# Editing an antibody Fv against a PemK/MazF family toxin

Target, a bacterial type II toxin-antitoxin system PemK/MazF family toxin: MTGSSDQPFIRRDVVLVNFLFSEETGSKRRPVLVLSSPEYHQGRQESVVAAVTSNTRRVLPGDLLMDDWEHAGLPLPSVVTGIIRTIKQGMIERKLGQVSDKDMANVEINLINTLGLKG

Starting Fv: VH: QVQLVQSGAEVKKPGSSVKVSCKASGGTSGVSLSSWVRQAPGQGLEYLGWIVAKYDSTKYNEKFKGRVTITADKSTSTAYMELSSLRSEDTAVYYCARKYVDLDNRTVKGDYWGQGTMVTVSS VL: DVVMTQSPLSLPVTLGQPASISCRSSQSLSISDEHVHLYWFQQRPGQSPRRLIYKGSNRASGVPDRFSGSGSGTDFTLKISRVEAEDVGVYYCMQSYQSPETFGQGTKLEIK

The two are predicted to dock like this:
Amino acid sequence: MTGSSDQPFIRRDVVLVNFLFSEETGSKRRPVLVLSSPEYHQGRQESVVAAVTSNTRRVLPGDLLMDDWEHAGLPLPSVVTGIIRTIKQGMIERKLGQVSDKDMANVEINLINTLGLKG
Amino acid sequence: QVQLVQSGAEVKKPGSSVKVSCKASGGTSGVSLSSWVRQAPGQGLEYLGWIVAKYDSTKYNEKFKGRVTITADKSTSTAYMELSSLRSEDTAVYYCARKYVDLDNRTVKGDYWGQGTMVTVSS
Amino acid sequence: DVVMTQSPLSLPVTLGQPASISCRSSQSLSISDEHVHLYWFQQRPGQSPRRLIYKGSNRASGVPDRFSGSGSGTDFTLKISRVEAEDVGVYYCMQSYQSPETFGQGTKLEIK
């Protein structure tokens, strides 16, 4: 049955993901920004995301220091990194919020440059 | 359980500097975000800036551009606010506010205020 | 900077009666219905401020349910359903939508 999944996440959502590590390290929860579309999510188990970190000490090319981290449901100043990953949708634990229009526009500019796409 | 204790009252002359400390008592865990707010006599609250101690990252209200410096000493759980080139309108009670964040759960574990520090600037 | 304007600035109230405090911002503090960047603080006489309401309508830990926050966009309200003697003090709204965070002027609540 196509699930009547209460999928709380779509593109622009900031979600908390539970990454399982080896037994010696346990698991870690990390915020990520959902990049993939609802259409991409249909019929598969994956989602494409950008990692989010509260480590603002060094902002590298492709990273966005968020203007509106609190809007996004983050408790500290945060960076949307240029580190793009594919995760399983089932790894998502909960929604924290959404990035603002301003921050998302800048993330999209960074993605175009990071992936070498023509603007 | 956690209390923020600020340094004592100070009387300063115009043109000098003041440095106010804010130390957490008791056991704390998580990443701290410390904010500084002031209140002139009979007036409302005014935001100065913040620091995340783990990353030594700061943001200041541009009204105080170049006059305010916020630092932290992680080993003593203490944040500092220094205001330079003091003017009579800087006379106020200076408060620190601090929240502690559990990075694993992205939740606020505690949100505390110091008792305030009166700074009087008089010629 | 976002300007926060409170009314009234002085609010005498009879014990047991309701009180209502208005806060208006110079810009919208809502990006969606879920996210309101508005906070309320209470400062009792001789004490530090404490948070009453976060994100528009959520009561902070230990805040009695007679306190409620509402509003969106540019217009926000703090209500006290039945004023008690311990509610005397100054109430501030604050926005965190845009740096720097800014406060309203305060509303002094007094018992008649």

The site centred on the target's Pro75–Leu76–Pro77 loop, flanked by helical Trp69, Glu70 and His71 and a loop spanning Ser54 to Arg57. Binder residues are marked HC (heavy chain) or LC (light chain), and unmarked residues belong to the target. Numbering is sequential along each chain. All structures and outcomes were computed rather than measured, so real binding may differ.

## HC p.Tyr55Asn/p.Val101Tyr

With these edits in place, the binder was predicted to fall far short of the starting design, the first incumbent. HC Tyr55 in CDR-H2 had hydrogen-bonded to Ser54 and rested against Asn55, while HC Val101 in CDR-H3 had touched Pro75 and Leu76. The variant could not be placed reliably, so lost aromatic packing and crowding were only possible explanations.

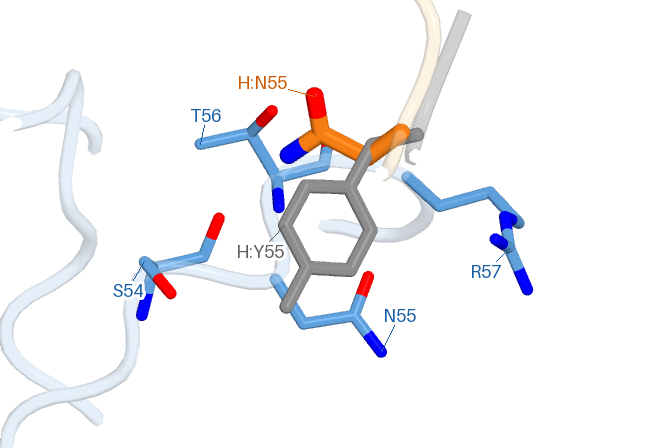
HC p.Tyr55Asn overlaid on the earlier pose near Ser54 to Arg57, with the old side chain gray, the new one orange and target residues blue. These views use one predicted model apiece and draw its polar contacts as dashes; the text follows the consensus of the predictions, so the two can differ.

## HC p.Ser57Asn/p.Lys99Leu

Following these edits, the binder was expected to bind far less tightly. HC Ser57 had hydrogen-bonded to Thr56, and HC Lys99 to the Pro75 backbone. A leucine side chain cannot donate such a bond, but no dependable pose emerged to show which edit mattered.

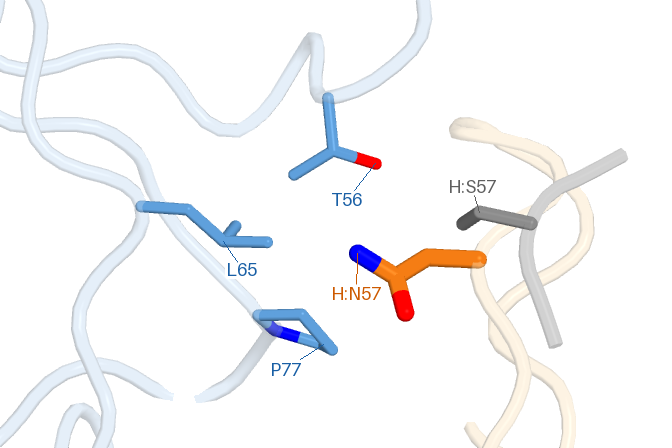
HC p.Ser57Asn overlaid on the earlier pose near Thr56, Leu65 and Pro77.

## LC p.Glu101Arg

Per the model, binding moved upward after this edit. LC Glu101 in CDR-L3 had made no stable target contact, whereas the arginine formed a salt bridge with Glu70, as did HC Lys99. Reversing the charge near this acidic residue probably outweighed a lost backbone hydrogen bond from HC Asn105 to Arg94. This design became the incumbent.

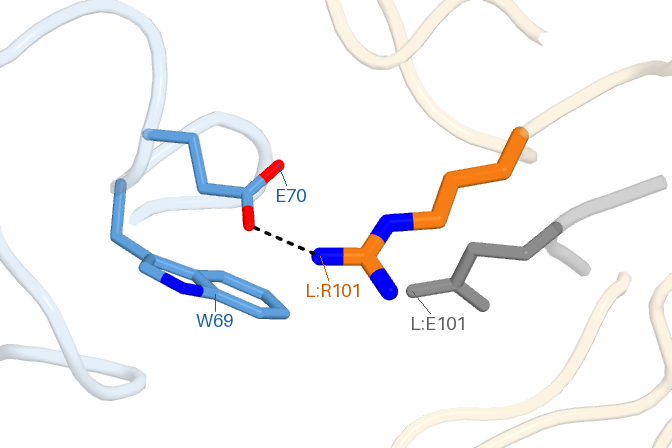
LC p.Glu101Arg beside Trp69 and Glu70.

## HC p.Trp50Ile/p.Tyr55Leu

For this CDR-H2 pair, predicted binding was far lower. HC Trp50 had packed against Trp69 and Pro77, and HC Tyr55 had lain along Ser54 to Arg57. Smaller aliphatic side chains may have covered these surfaces poorly, though the variant's placement was too uncertain to tell.

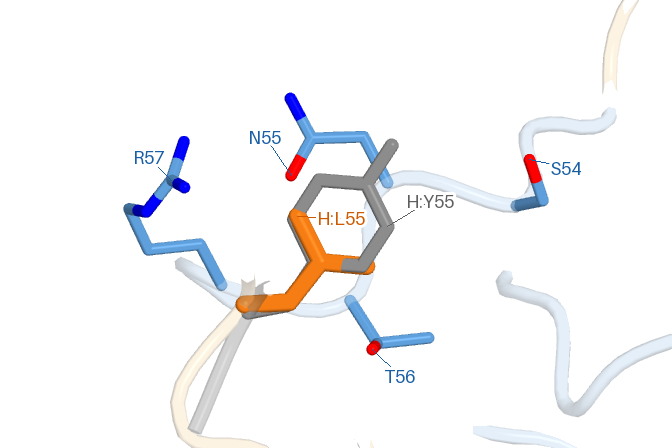
HC p.Tyr55Leu overlaid on the earlier pose near Ser54 to Arg57.

## HC p.Tyr55Ser / LC p.Tyr97Asn

The computed effect of these edits on binding was strongly negative. They removed the HC Tyr55 ring from the Ser54 loop and the LC Tyr97 ring from His71, leaving no trustworthy pose. Asparagine, leucine and serine at HC 55 had each accompanied a large drop, suggesting a need for tyrosine, although none was tested alone.

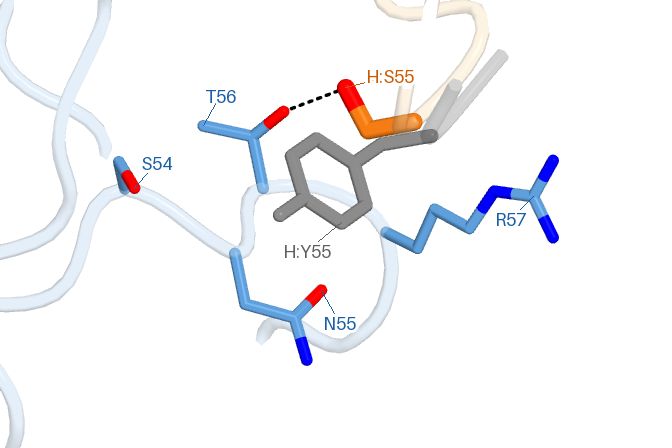
HC p.Tyr55Ser beside Ser54 to Arg57.

## HC p.Arg106Tyr / LC p.Ser96Thr

With these edits in place, the modelled binder appeared to outbind the incumbent. HC Arg106 in CDR-H3 had only grazed a nonpolar patch, where tyrosine now settled against Leu16, Pro31 and Pro75. A ring plausibly suited that patch better than a charge. LC Thr96 packed against Glu70 in place of the serine's hydrogen bond.

Elsewhere, HC Leu33 reached Trp69 and Leu76, and the backbones of HC Asp104 and Arg29 hydrogen-bonded, while HC Lys99 lost its salt bridge. Both edits were carried forward, their separate contributions unknown.

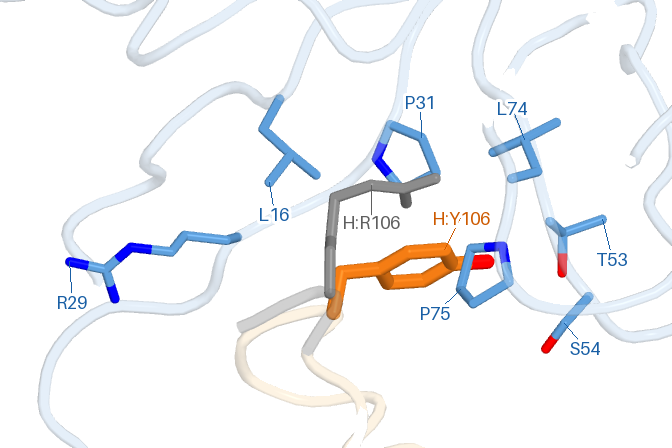
HC p.Arg106Tyr near Leu16, Pro31 and Pro75, with the old binder overlaid on the new pose.

## HC p.Asn105Tyr

Following this edit, the binder was expected to bind about as tightly as the incumbent. HC Asn105 in CDR-H3 had hydrogen-bonded to Arg29, and tyrosine leaned against that residue instead. The exchange seemed even, and the edit was not kept.

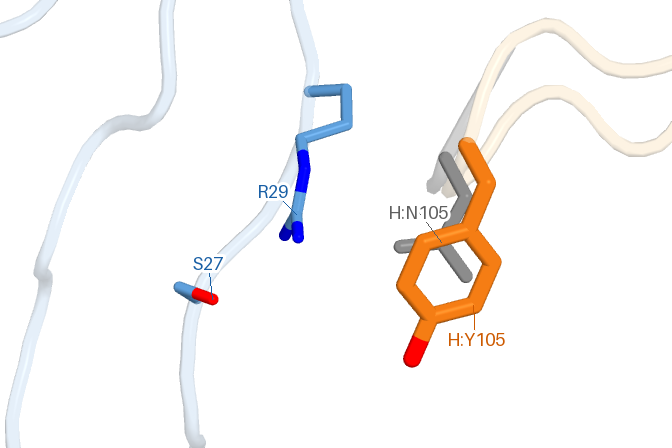
HC p.Asn105Tyr beside Ser27 and Arg29.

## HC p.Ser57Phe / LC p.His35Phe

Per the model, binding rose after these edits. HC Phe57 replaced the serine's hydrogen bond to Thr56 with packing across Thr56, Leu65 and Pro77. In CDR-L1, LC Phe35 kept the histidine's contacts with Lys95 and Gly97 and added Leu96. Either ring may have helped by burying more nonpolar surface, and both entered the incumbent.

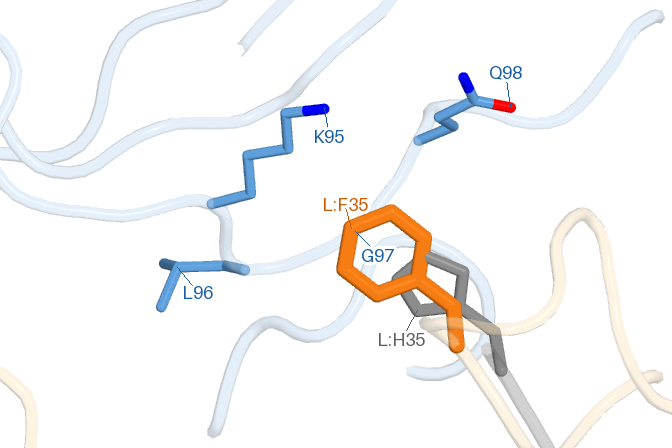
LC p.His35Phe beside Lys95 to Gln98.

## HC p.Asn105Tyr / LC p.Leu38Val

For this pair, predicted binding was steady. HC Tyr105 again swapped a hydrogen bond to Arg29 for packing, and neither side chain at LC 38 engaged the target consistently. HC Asp104 gained contact with Lys28, but the incumbent stood.

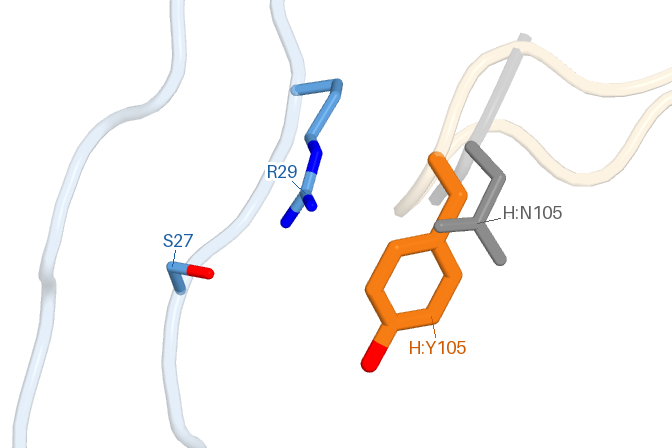
HC p.Asn105Tyr near Ser27 and Arg29.

## HC p.Thr107Lys / LC p.His37Pro

The modelled effect of these edits was roughly neutral, and neither was retained. HC 107 had no lasting target contact before or after. Proline removed the packing and hydrogen bond between LC His37 and His71. Neighbours may have compensated: LC Phe35 shifted from Lys95 and Leu96 to Glu70 and His71, and LC Tyr39 hydrogen-bonded to Glu70.

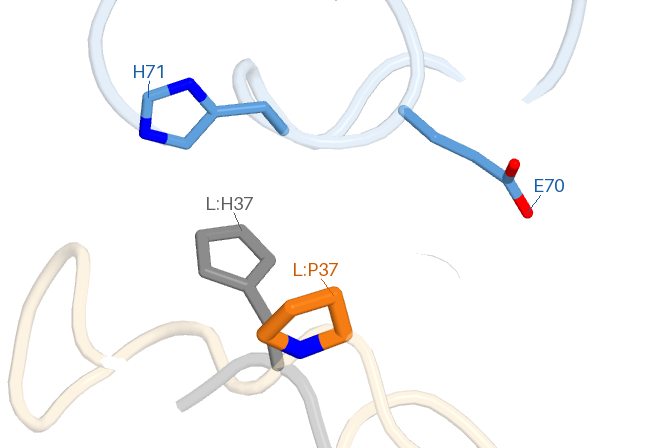
LC p.His37Pro beside Glu70 and His71.

## LC p.Leu38Val

With this edit alone, the binder was predicted to match the incumbent, which stayed. Neither leucine nor valine at this CDR-L1 position held a target contact, consistent with the lack of change.

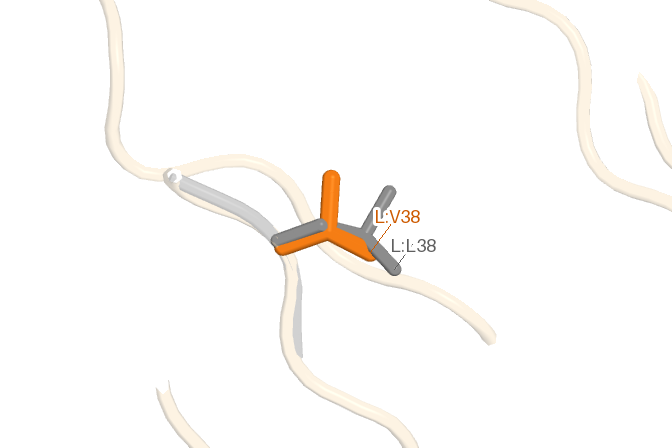
LC p.Leu38Val, with no target residue near enough to draw.

## HC p.Tyr106Arg / LC p.Phe35Tyr

Following these edits, the binder was expected to bind less tightly. The restored HC Arg106 still lay against Leu16, Pro31 and Pro75, but brought its positive charge close to Arg30. LC Tyr35 touched only Gly97, giving up Lys95 and Leu96. The hydrogen bonds from HC Asp104 and HC Asn105 to Arg29 also disappeared. Repulsion and lost contacts could each have contributed.

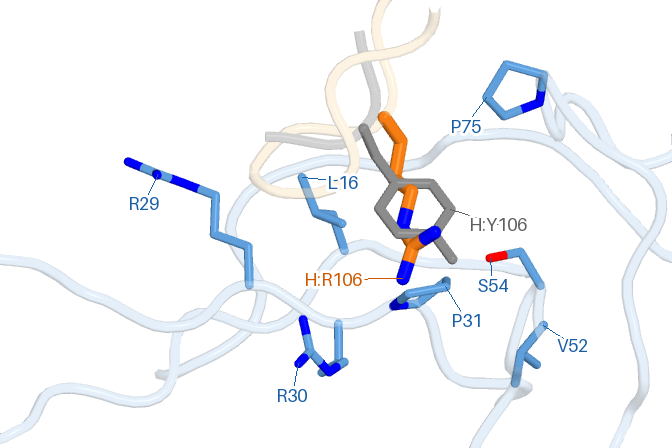
HC p.Tyr106Arg beside Leu16, Arg30, Pro31 and Pro75.

## HC p.Thr58Ala/p.Asn105Tyr

Per the model, binding moved neither up nor down appreciably, and the incumbent remained. HC 58 in CDR-H2 made no stable contact as either residue. HC Tyr105 only brushed Leu16, Ser27 and Arg29, suggesting that the asparagine's hydrogen bond was dispensable.

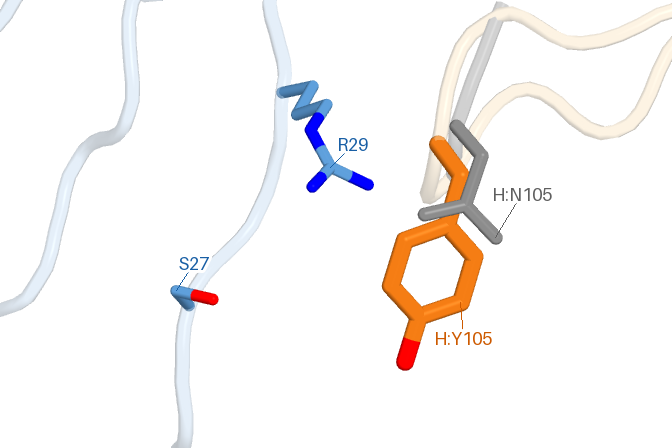
HC p.Asn105Tyr with Ser27 and Arg29.

## HC p.Asn105Tyr

For this edit, now alone on the incumbent carrying both phenylalanines, computed binding held steady. Packing against Arg29 once more replaced the hydrogen bond without evident benefit, and asparagine stayed.

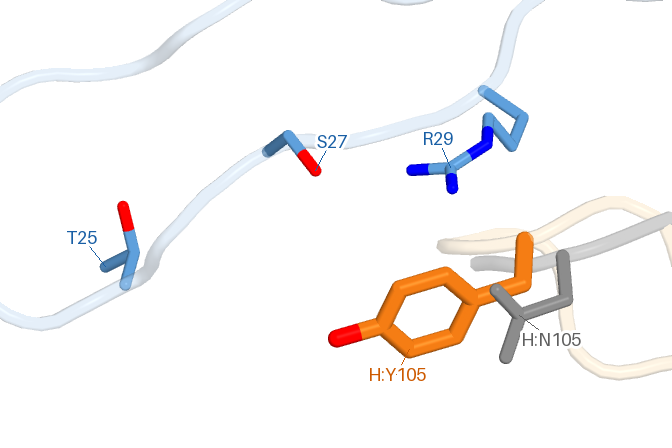
HC p.Asn105Tyr beside Thr25, Ser27 and Arg29.

## HC p.Trp50Ile / LC p.Ile31Tyr

The predicted effect of this pair was about neutral, and it was not adopted. HC Ile50 preserved packing against Trp69 and Pro77, as LC Tyr31 did against His71 and Gln98. HC Leu33 lost Trp69, but HC Lys59 reached it and hydrogen-bonded to the Asp67 backbone. Tolerance of HC Ile50 here pointed to HC p.Tyr55Leu as the likelier cause of their earlier joint drop, though the backgrounds differed.

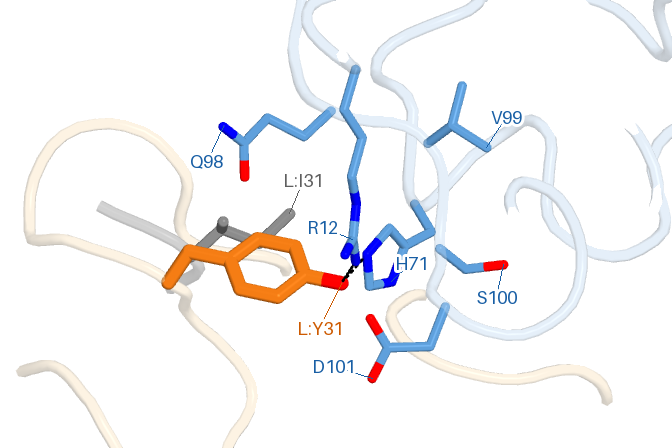
LC p.Ile31Tyr near His71 and Gln98.

## LC p.Glu34Asp/p.Phe35Met

With these edits in place, the modelled binder appeared to match the incumbent without displacing it. LC Asp34, though shorter than glutamate, maintained the salt bridge with Lys95. LC Met35 touched only Gly97, so the phenylalanine's wider packing seemed inessential.

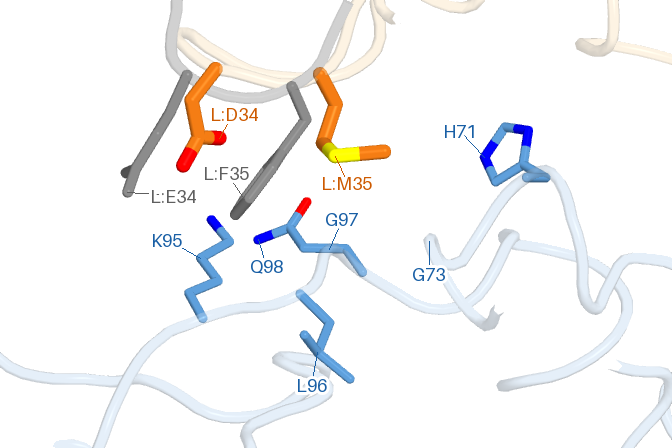
LC p.Glu34Asp/p.Phe35Met near His71 and Lys95 to Gln98.

## HC p.Lys99Trp / LC p.Arg101Tyr

Following these edits, the binder was expected to bind far less tightly. HC Trp99 retained a hydrogen bond to the Pro75 backbone, while LC Tyr101 offered Glu70 a hydrogen bond in place of a salt bridge. Backbone hydrogen bonds from HC Asp104 to Arg29 and LC Tyr97 to His71 were lost, although HC Asn105 regained its bond to Arg94. Removing both positive charges near Glu70 was a likely cause, perhaps compounded by added bulk.

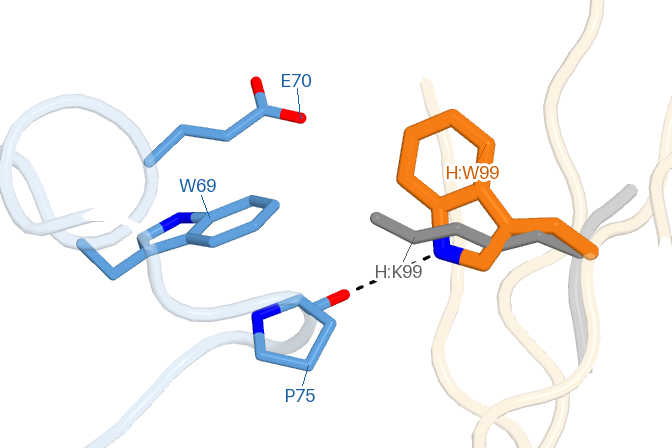
HC p.Lys99Trp beside Trp69, Glu70 and Pro75.

## HC p.Ser57Phe/p.Arg106Tyr / LC p.His35Phe/p.Ser96Thr/p.Glu101Arg

The best design carried these edits and was predicted to bind far better than the start, with a confidently modelled interface.

Final Fv: VH: QVQLVQSGAEVKKPGSSVKVSCKASGGTSGVSLSSWVRQAPGQGLEYLGWIVAKYDFTKYNEKFKGRVTITADKSTSTAYMELSSLRSEDTAVYYCARKYVDLDNYTVKGDYWGQGTMVTVSS VL: DVVMTQSPLSLPVTLGQPASISCRSSQSLSISDEFVHLYWFQQRPGQSPRRLIYKGSNRASGVPDRFSGSGSGTDFTLKISRVEAEDVGVYYCMQTYQSPRTFGQGTKLEIK

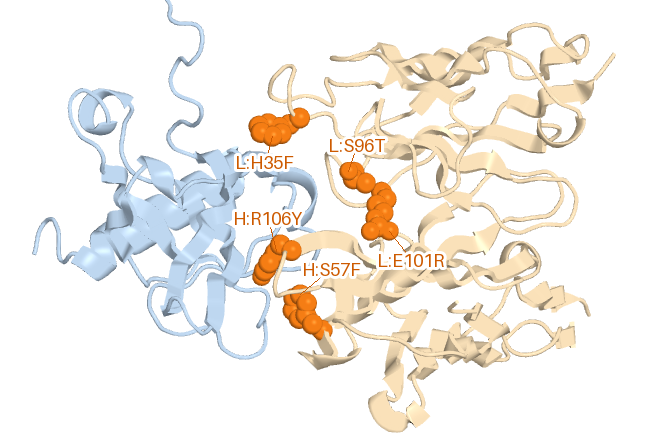
The final complex, with the target pale blue, the binder pale orange and side chains differing from the start as orange spheres.

The predictions favored positive charge beside Glu70, most clearly arginine at LC 101, the only gain traced to a single edit. They also favored nonpolar cover around Pro75 to Pro77, with HC Tyr106 extending toward Leu16 and Pro31 and HC Phe57 toward Leu65. These arrived with LC Thr96 against Glu70 and LC Phe35 along Lys95 to Gly97, respectively, so credit was shared. Paired edits supported keeping HC Tyr55 on the Ser54 loop and HC Lys99 at the Pro75 backbone.

HC 105 and LC 38 tolerated the substitutions tried without predicted gain. The changes to avoid, as far as paired edits could show, were smaller nonaromatic residues at HC 55, arginine at HC 106 near Arg30, and loss of the positive charges facing Glu70.